Side-chain substitutions in a minibinder against acyl carrier protein

Target, acyl carrier protein: MTVDQQQVLDALRPLCAEVMSVPLERVVASARLVADLGADSLDLTELEVAIEATFGVRPEAAQVRSVSTVEDVVRLIMELRAGSQPSVAV

Starting minibinder, 88 residues: SLSPREQVRLKNRYLRAFDPMIYDARTSPERGSPPTRRLIGVLEALREIADGLTPAEFARKAARLEKLLLALEARGLIPDPLAYVRAQ

Computed backbone of the complex, before any changes:
């Protein structure tokens, strides 16, 4: 789990940096998307699409709006991946 | 580099373009599929976001919006979204 969280964080950080046009070094786990990184509604919509494309998960708009920090997004991705794991017997 | 009037025209072109994009998705043979329902939701969210921006704010974000529409096209979700914009 901790290794998996770090792998998600490592993949998410460049997405956030690119979407919000900030240096990668500012995208730390505790950084707040709106307050610290300056995300607006378009940024959050773009991030939602990038997360789906990158991690194969389908966040709802309400779920994305409920996150505050980068690590909140990591947690959301981990929760969504746990619910949609491709290890299906059927 | 755009004047205030050009910024208003740019915003309005995109806002008007979202309506036929959404209509075509809602009336397509694929309208019930999960990818198409997702596309409709994204397009509706983008229209609301664009409507809520001032023309100056929109002009600053227009290139990123265009990149997002092209990313949706590249994934096969919507054919030629910029043709809708050009038609306005």
């Amino acid at each position: 789990m901790t290794v998996d969280q770090q792998q998600v964080l490592d993949a998410l950080r460049p997405l956030c940096a690119e979407v919000m046009s900030v240096p990668l070094e500012r995208v730390v786990a505790s950084a707040r998307l709106v307050a610290d990184l300056g995300a607006d509604s378009l940024d959050l919509t773009e991030l939602e699409v990038a997360i789906e494309a990158t991690f194969g998960v389908r966040p709802e708009a309400a779920q994305v709006r409920s996150v505050s920090t980068v690590e909140d997004v990591v947690r959301l991705i981990m929760e969504l991946r746990a619910g949609s794991q491709p290890s299906v017997a059927v | 580099s755009l004047s205030p009037r050009e910024q208003v025209r740019l915003k309005n072109r995109y806002l008007r373009a979202f309506d036929p994009m959404i209509y075509d998705a809602r009336t397509s043979p694929e309208r019930g599929s999960p990818p198409t329902r997702r596309l409709i939701g994204v397009l509706e969210a983008l229209r609301e976001i664009a409507d809520g921006l001032t023309p100056a704010e929109f002009a600053r974000k227009a290139a990123r919006l265009e990149k997002l529409l092209l990313a949706l096209e590249a994934r096969g979700l919507i054919p030629d979204p910029l043709a809708y914009v050009r038609a306005q």

The site centred on a helical stretch of the target where L42, T45, V49 and A53 offered nonpolar surface among the acidic D40, D43, E46, E48 and E52. In the starting design, binder helix 2 met it with R38, V42, L46 and I49. Helix 3 contributed K61, R64, K67, L68, L72 and R75, and also reached target E18 and V19.

The structures and binding effects described here may be plausible, but all were computed and none was measured. Each variant made one substitution in the binder and was compared with the current lead, which at first was the starting design.

1. L to N at position 68 was predicted to impair binding. The leucine, on helix 3, had rested against target E46 and V49, and with asparagine the binder could not be placed reliably on the target. Asparagine is similar in size but polar, and burying its amide without hydrogen-bond partners would probably be costly.

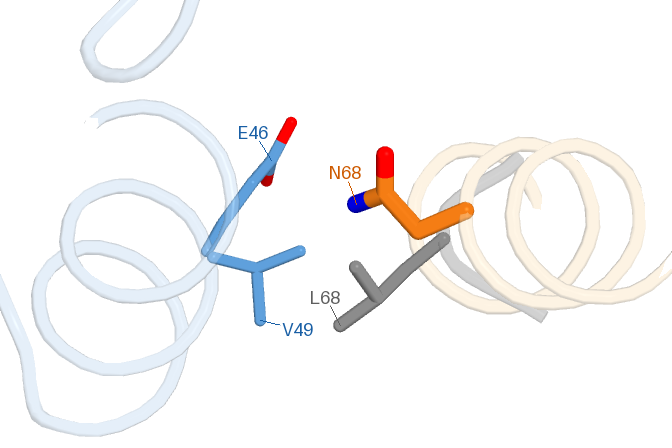
L to N at position 68, laid onto the earlier design's pose, with the old side chain gray, the new one orange and target E46 and V49 blue. In every panel, a dashed line is a polar contact in that particular model; the description keeps to bonds found in a majority of the models.

2. K to L at position 61 also impaired predicted binding. This helix 3 lysine had done two jobs, forming a salt bridge with target D40 and lying against target L42. The variant gave no dependable model of the complex. Leucine could in principle supply the nonpolar contact, so the missing charge was the likelier cause.

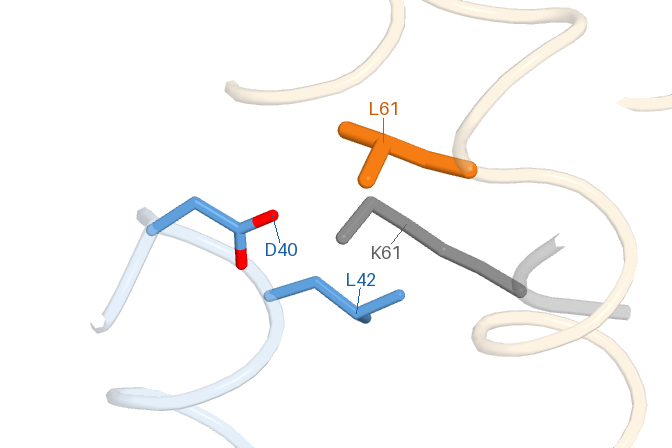
K to L at position 61, with target D40 and L42.

3. With L to T at position 46, binding was predicted to suffer. The leucine on helix 2 had leaned on target T45, whereas the threonine variant had no well-defined binding arrangement. Being shorter and more polar, threonine presumably covered that part of the target less well.

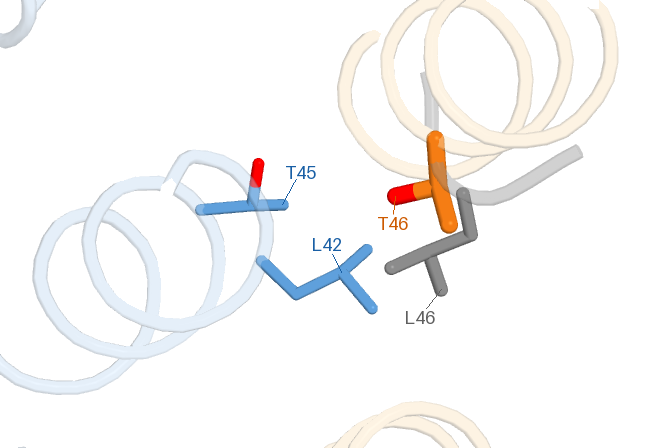
L to T at position 46, with target L42 and T45.

4. K to W at position 61 impaired binding in the prediction, and the binder's placement was again uncertain. Tryptophan offers ample surface for target L42 but cannot form the lysine's salt bridge with target D40. Together with variant 2, this suggested that hydrophobic bulk was no replacement for a flexible, positive side chain here.

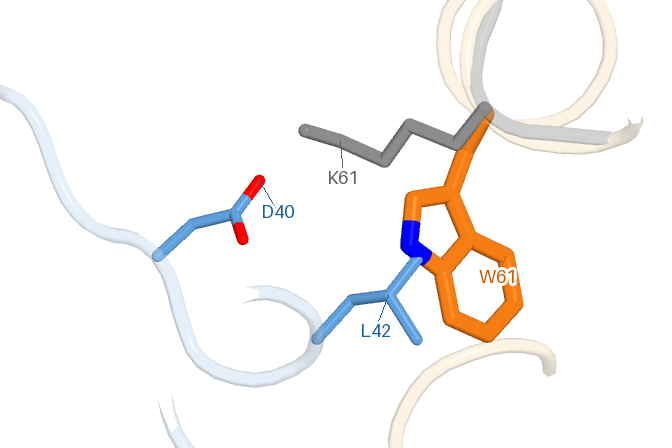
K to W at position 61, laid onto the earlier design's pose, with target D40 and L42.

5. P to T at position 34 left predicted binding about the same. The proline, on helix 2, had only grazed target R58, and threonine made no consistent contact. Elsewhere, binder I49 lost its contact with target L42. Position 34 seemed peripheral to the interface, and the starting design remained the current lead.

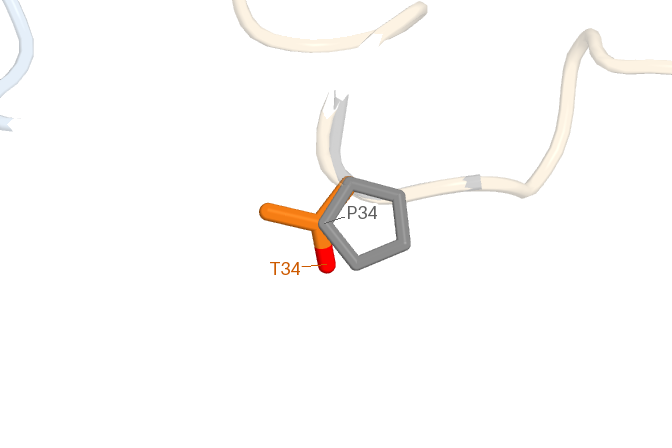
P to T at position 34, with the old binder laid onto the new pose and no target residue near enough to draw.

6. L to I at position 68 was predicted to improve binding, and this variant became the current lead. Where leucine had met target E46 and V49, isoleucine met L42, T45 and E46. Binder K67 also gained a salt bridge with target E46, and binder R38 settled against target E52. Isoleucine keeps the hydrophobic character that asparagine lacked but branches closer to the backbone, a shape that may have seated helix 3 better.

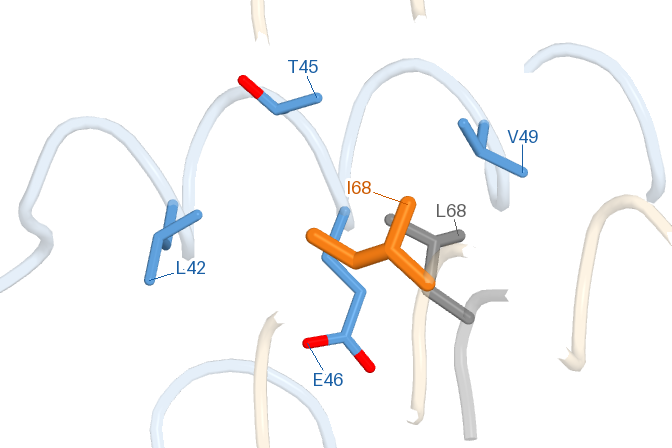
L to I at position 68, with target L42, T45, E46 and V49.

7. L to M at position 46 impaired predicted binding. Methionine only brushed target T45, against which leucine had sat, and binder R64 lost its contact with target L42. The unbranched, more flexible chain may have given less firm support despite being hydrophobic.

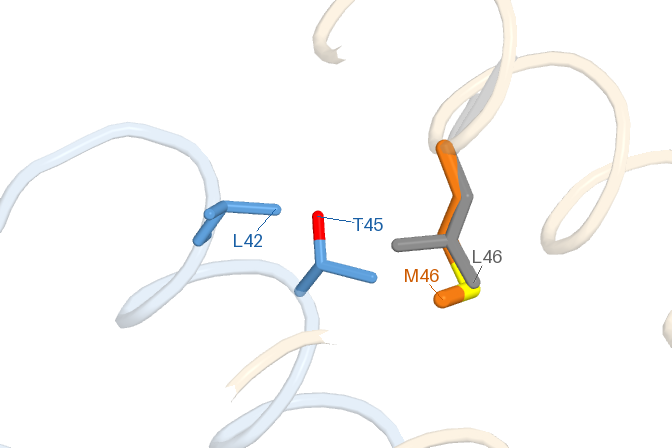
L to M at position 46, with target L42 and T45.

8. For R to K at position 75, the prediction was impaired binding. In the current lead, this helix 3 arginine lay against target E52 and A53 and formed a salt bridge with E52. Lysine made only glancing contact with target V49 and A53. Since the charge was unchanged, arginine's longer reach and broad guanidinium group were probably what had secured the bridge.

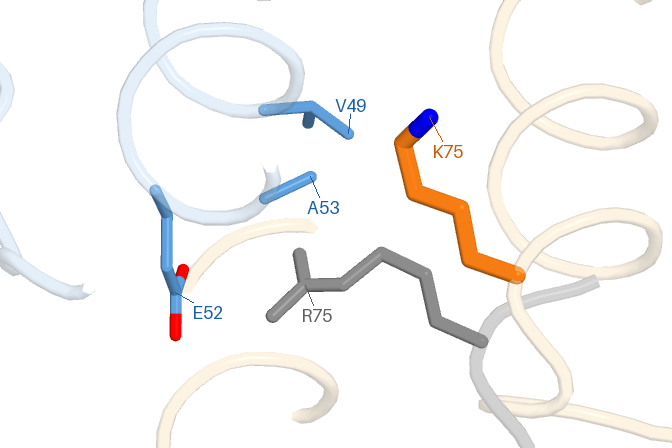
R to K at position 75, with target V49, E52 and A53.

9. R to K at position 64 improved predicted binding and was carried forward alongside I68. The arginine on helix 3 had formed salt bridges with target D40 and D43 and touched L42. Lysine kept target D43 and L42, exchanged D40 for a salt bridge and close contact with E46, and donated a hydrogen bond to the backbone of target V19. Its compact ammonium group may have fitted more easily among these oxygens. That reading was tentative, because arginine had reached V19 and E46 in the starting design.

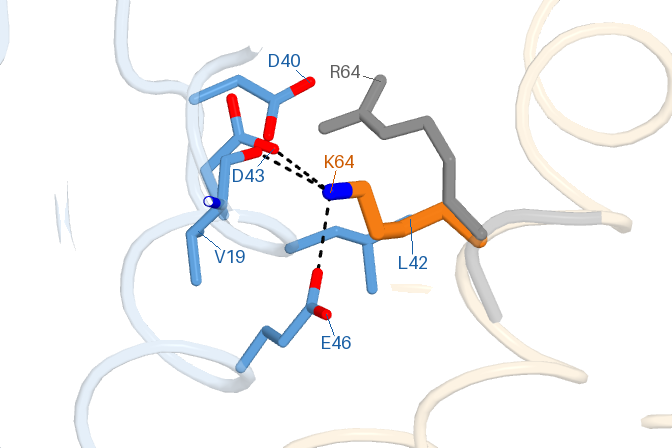
R to K at position 64, with target V19, D40, L42, D43 and E46.

10. K to H at position 64 was predicted to impair binding severely. Histidine touched target L42 and D43 and hydrogen-bonded to E46, but the salt bridges with D43 and E46 were gone, as was the bond to the V19 backbone. A shorter, mostly neutral side chain appeared poorly suited to this acidic cluster.

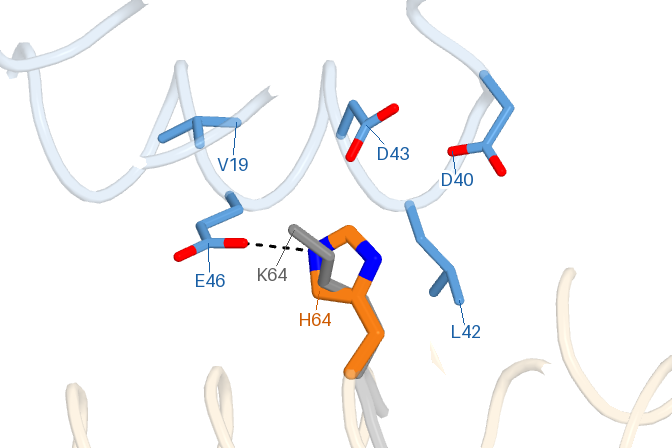
K to H at position 64, with target V19, D40, L42, D43 and E46.

11. L to F at position 46 greatly impaired predicted binding. The ring lay against target L42 instead of T45, and the surrounding contacts shifted. Binder A45 and E48 gained hydrogen bonds to target S41, while binder I49 lost its contact there. Binder R38 lost its salt bridge with target E52, and binder K67 no longer lay against target E46. The bulky ring probably displaced helix 2, at a cost the new hydrogen bonds did not repay.

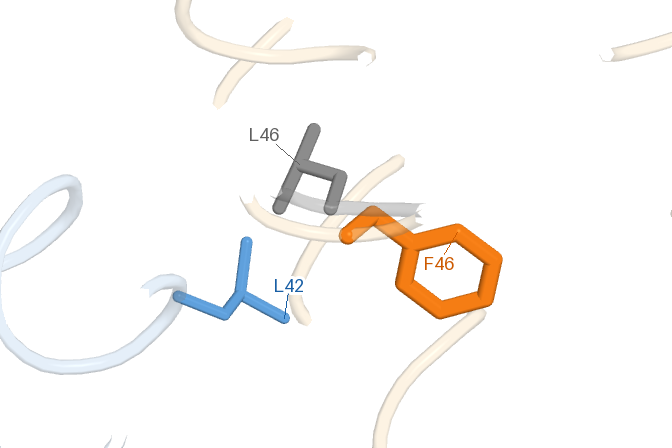
L to F at position 46, with the old binder laid onto the new pose and target L42 drawn.

12. With I to L at position 49, predicted binding was sharply impaired. Both side chains reached from helix 2 to target S41 and L42, so the contacts did not explain the result. A difference in fit between the two isomers was possible but unconfirmed.

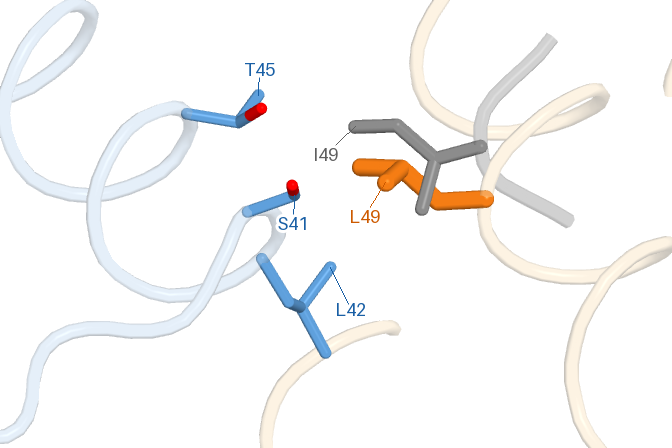
I to L at position 49, with target S41, L42 and T45.

13. L to M at position 46, now in a binder carrying K64, made no appreciable difference to predicted binding and was not kept. As in variant 7, methionine only skimmed target T45, but this time no contact was lost elsewhere. Lysine at binder position 64 may have made the interface more tolerant, although methionine offered no advantage in either setting.

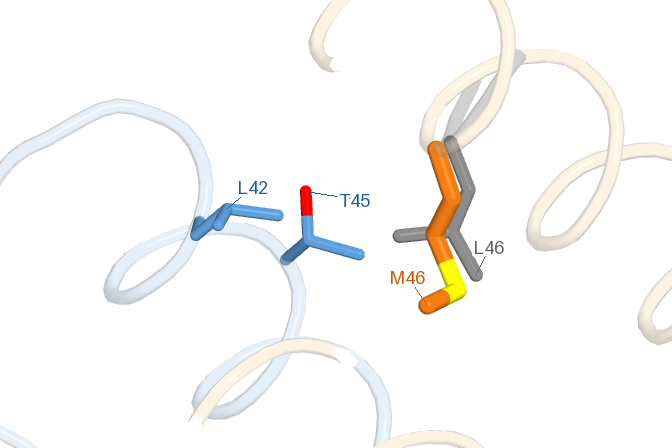
L to M at position 46, shown beside target L42 and T45.

14. Q to R at position 88 was predicted to leave binding essentially unchanged. Neither residue, in the loop at the binder's C-terminus, held a lasting contact with the target. Extra positive charge apparently did little without an acidic partner in reach, and the current lead kept glutamine.

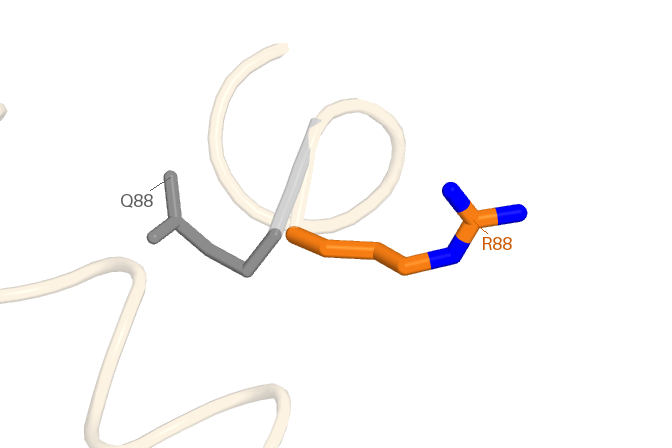
Q to R at position 88, with no target residue near enough to draw.

15. R to F at position 38 was predicted to improve binding greatly, and it joined I68 and K64 in the current lead. The arginine on helix 2 had lain against target E52 and R58, forming a salt bridge with E52. Phenylalanine gave up the bridge, kept both neighbours and added target V49, while binder P35 came against target R58. The ring probably extended the hydrophobic contact around V49 onto the carbon chains of E52 and R58. Removing a positive charge beside target R58 may also have helped.

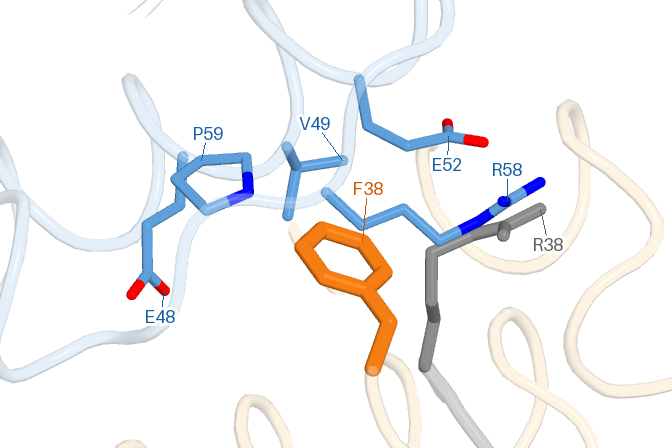
R to F at position 38, with target E48, V49, E52, R58 and P59.

16. After A to T at position 71, predicted binding stayed about level. Threonine, on helix 3, made fuller contact with target V49 than alanine, which had scarcely reached it. Binder F38, V42 and L72 already surrounded that valine, so there may have been little left to gain. The substitution was not carried forward.

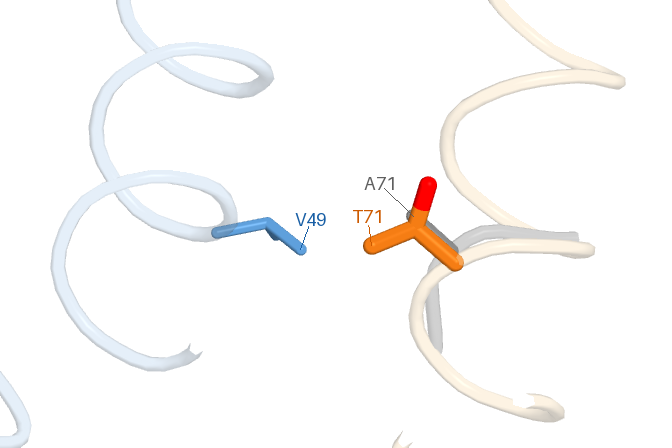
A to T at position 71, with target V49.

17. V to A at position 42 strongly impaired predicted binding. The valine on helix 2 had pressed against target V49, and the alanine variant yielded no trustworthy bound structure. Trimming the side chain probably left a gap in the hydrophobic centre of the interface.

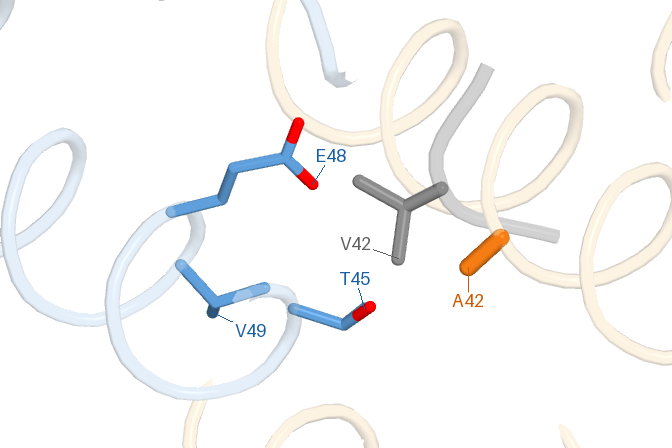
V to A at position 42, laid onto the earlier design's pose, with target T45, E48 and V49.

18. R to K at position 5 had no clear effect on predicted binding. This position lay on helix 1, and neither side chain engaged the target consistently. A substitution that preserved charge outside the interface presumably had little to alter, and arginine was retained.

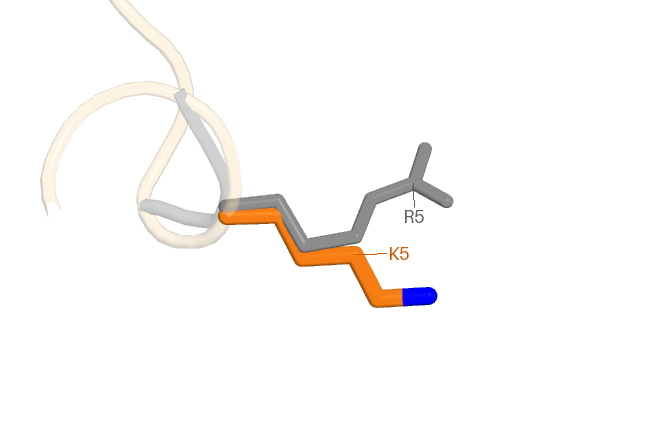
R to K at position 5, with no target residue near enough to draw.

The best design overall was variant 15: SLSPREQVRLKNRYLRAFDPMIYDARTSPERGSPPTRFLIGVLEALREIADGLTPAEFARKAAKLEKILLALEARGLIPDPLAYVRAQ

It carried L to I at position 68, R to K at position 64 and R to F at position 38. Its predicted binding was greatly improved over that of the starting design, and its interface was modelled with confidence.

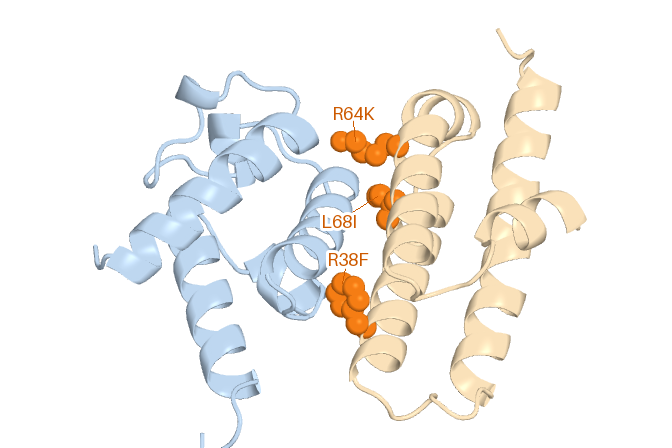
The whole final complex, with the target pale blue, the binder pale orange and the substituted side chains F38, K64 and I68 as orange spheres.

For this target, the predictions favoured a closely fitted hydrophobic centre. On binder helix 2, that meant an aromatic ring at position 38 against target V49, E52 and R58, valine at 42 against target V49, leucine at 46 against target T45, and isoleucine at 49 against target S41 and L42. On helix 3, it meant isoleucine at 68 against target L42 and E46. Binder L72 also covered target V49 but was never varied.

Around that centre, the predictions favoured positive side chains matched to particular acids: lysine at 61 for target D40, lysine at 64 for target D43 and E46 and the nearby V19 backbone, and arginine at 75 for target E52. Binder K67, also untested, paired with target E18 and E46. The predictions argued against removing the charge at binder positions 61 or 64, putting polar residues at 46 or 68, shrinking 42, or placing a large ring at 46. Even conservative substitutions needed checking position by position, since isoleucine was preferred to leucine at 49 and 68, and the choice between lysine and arginine went opposite ways at 64 and 75.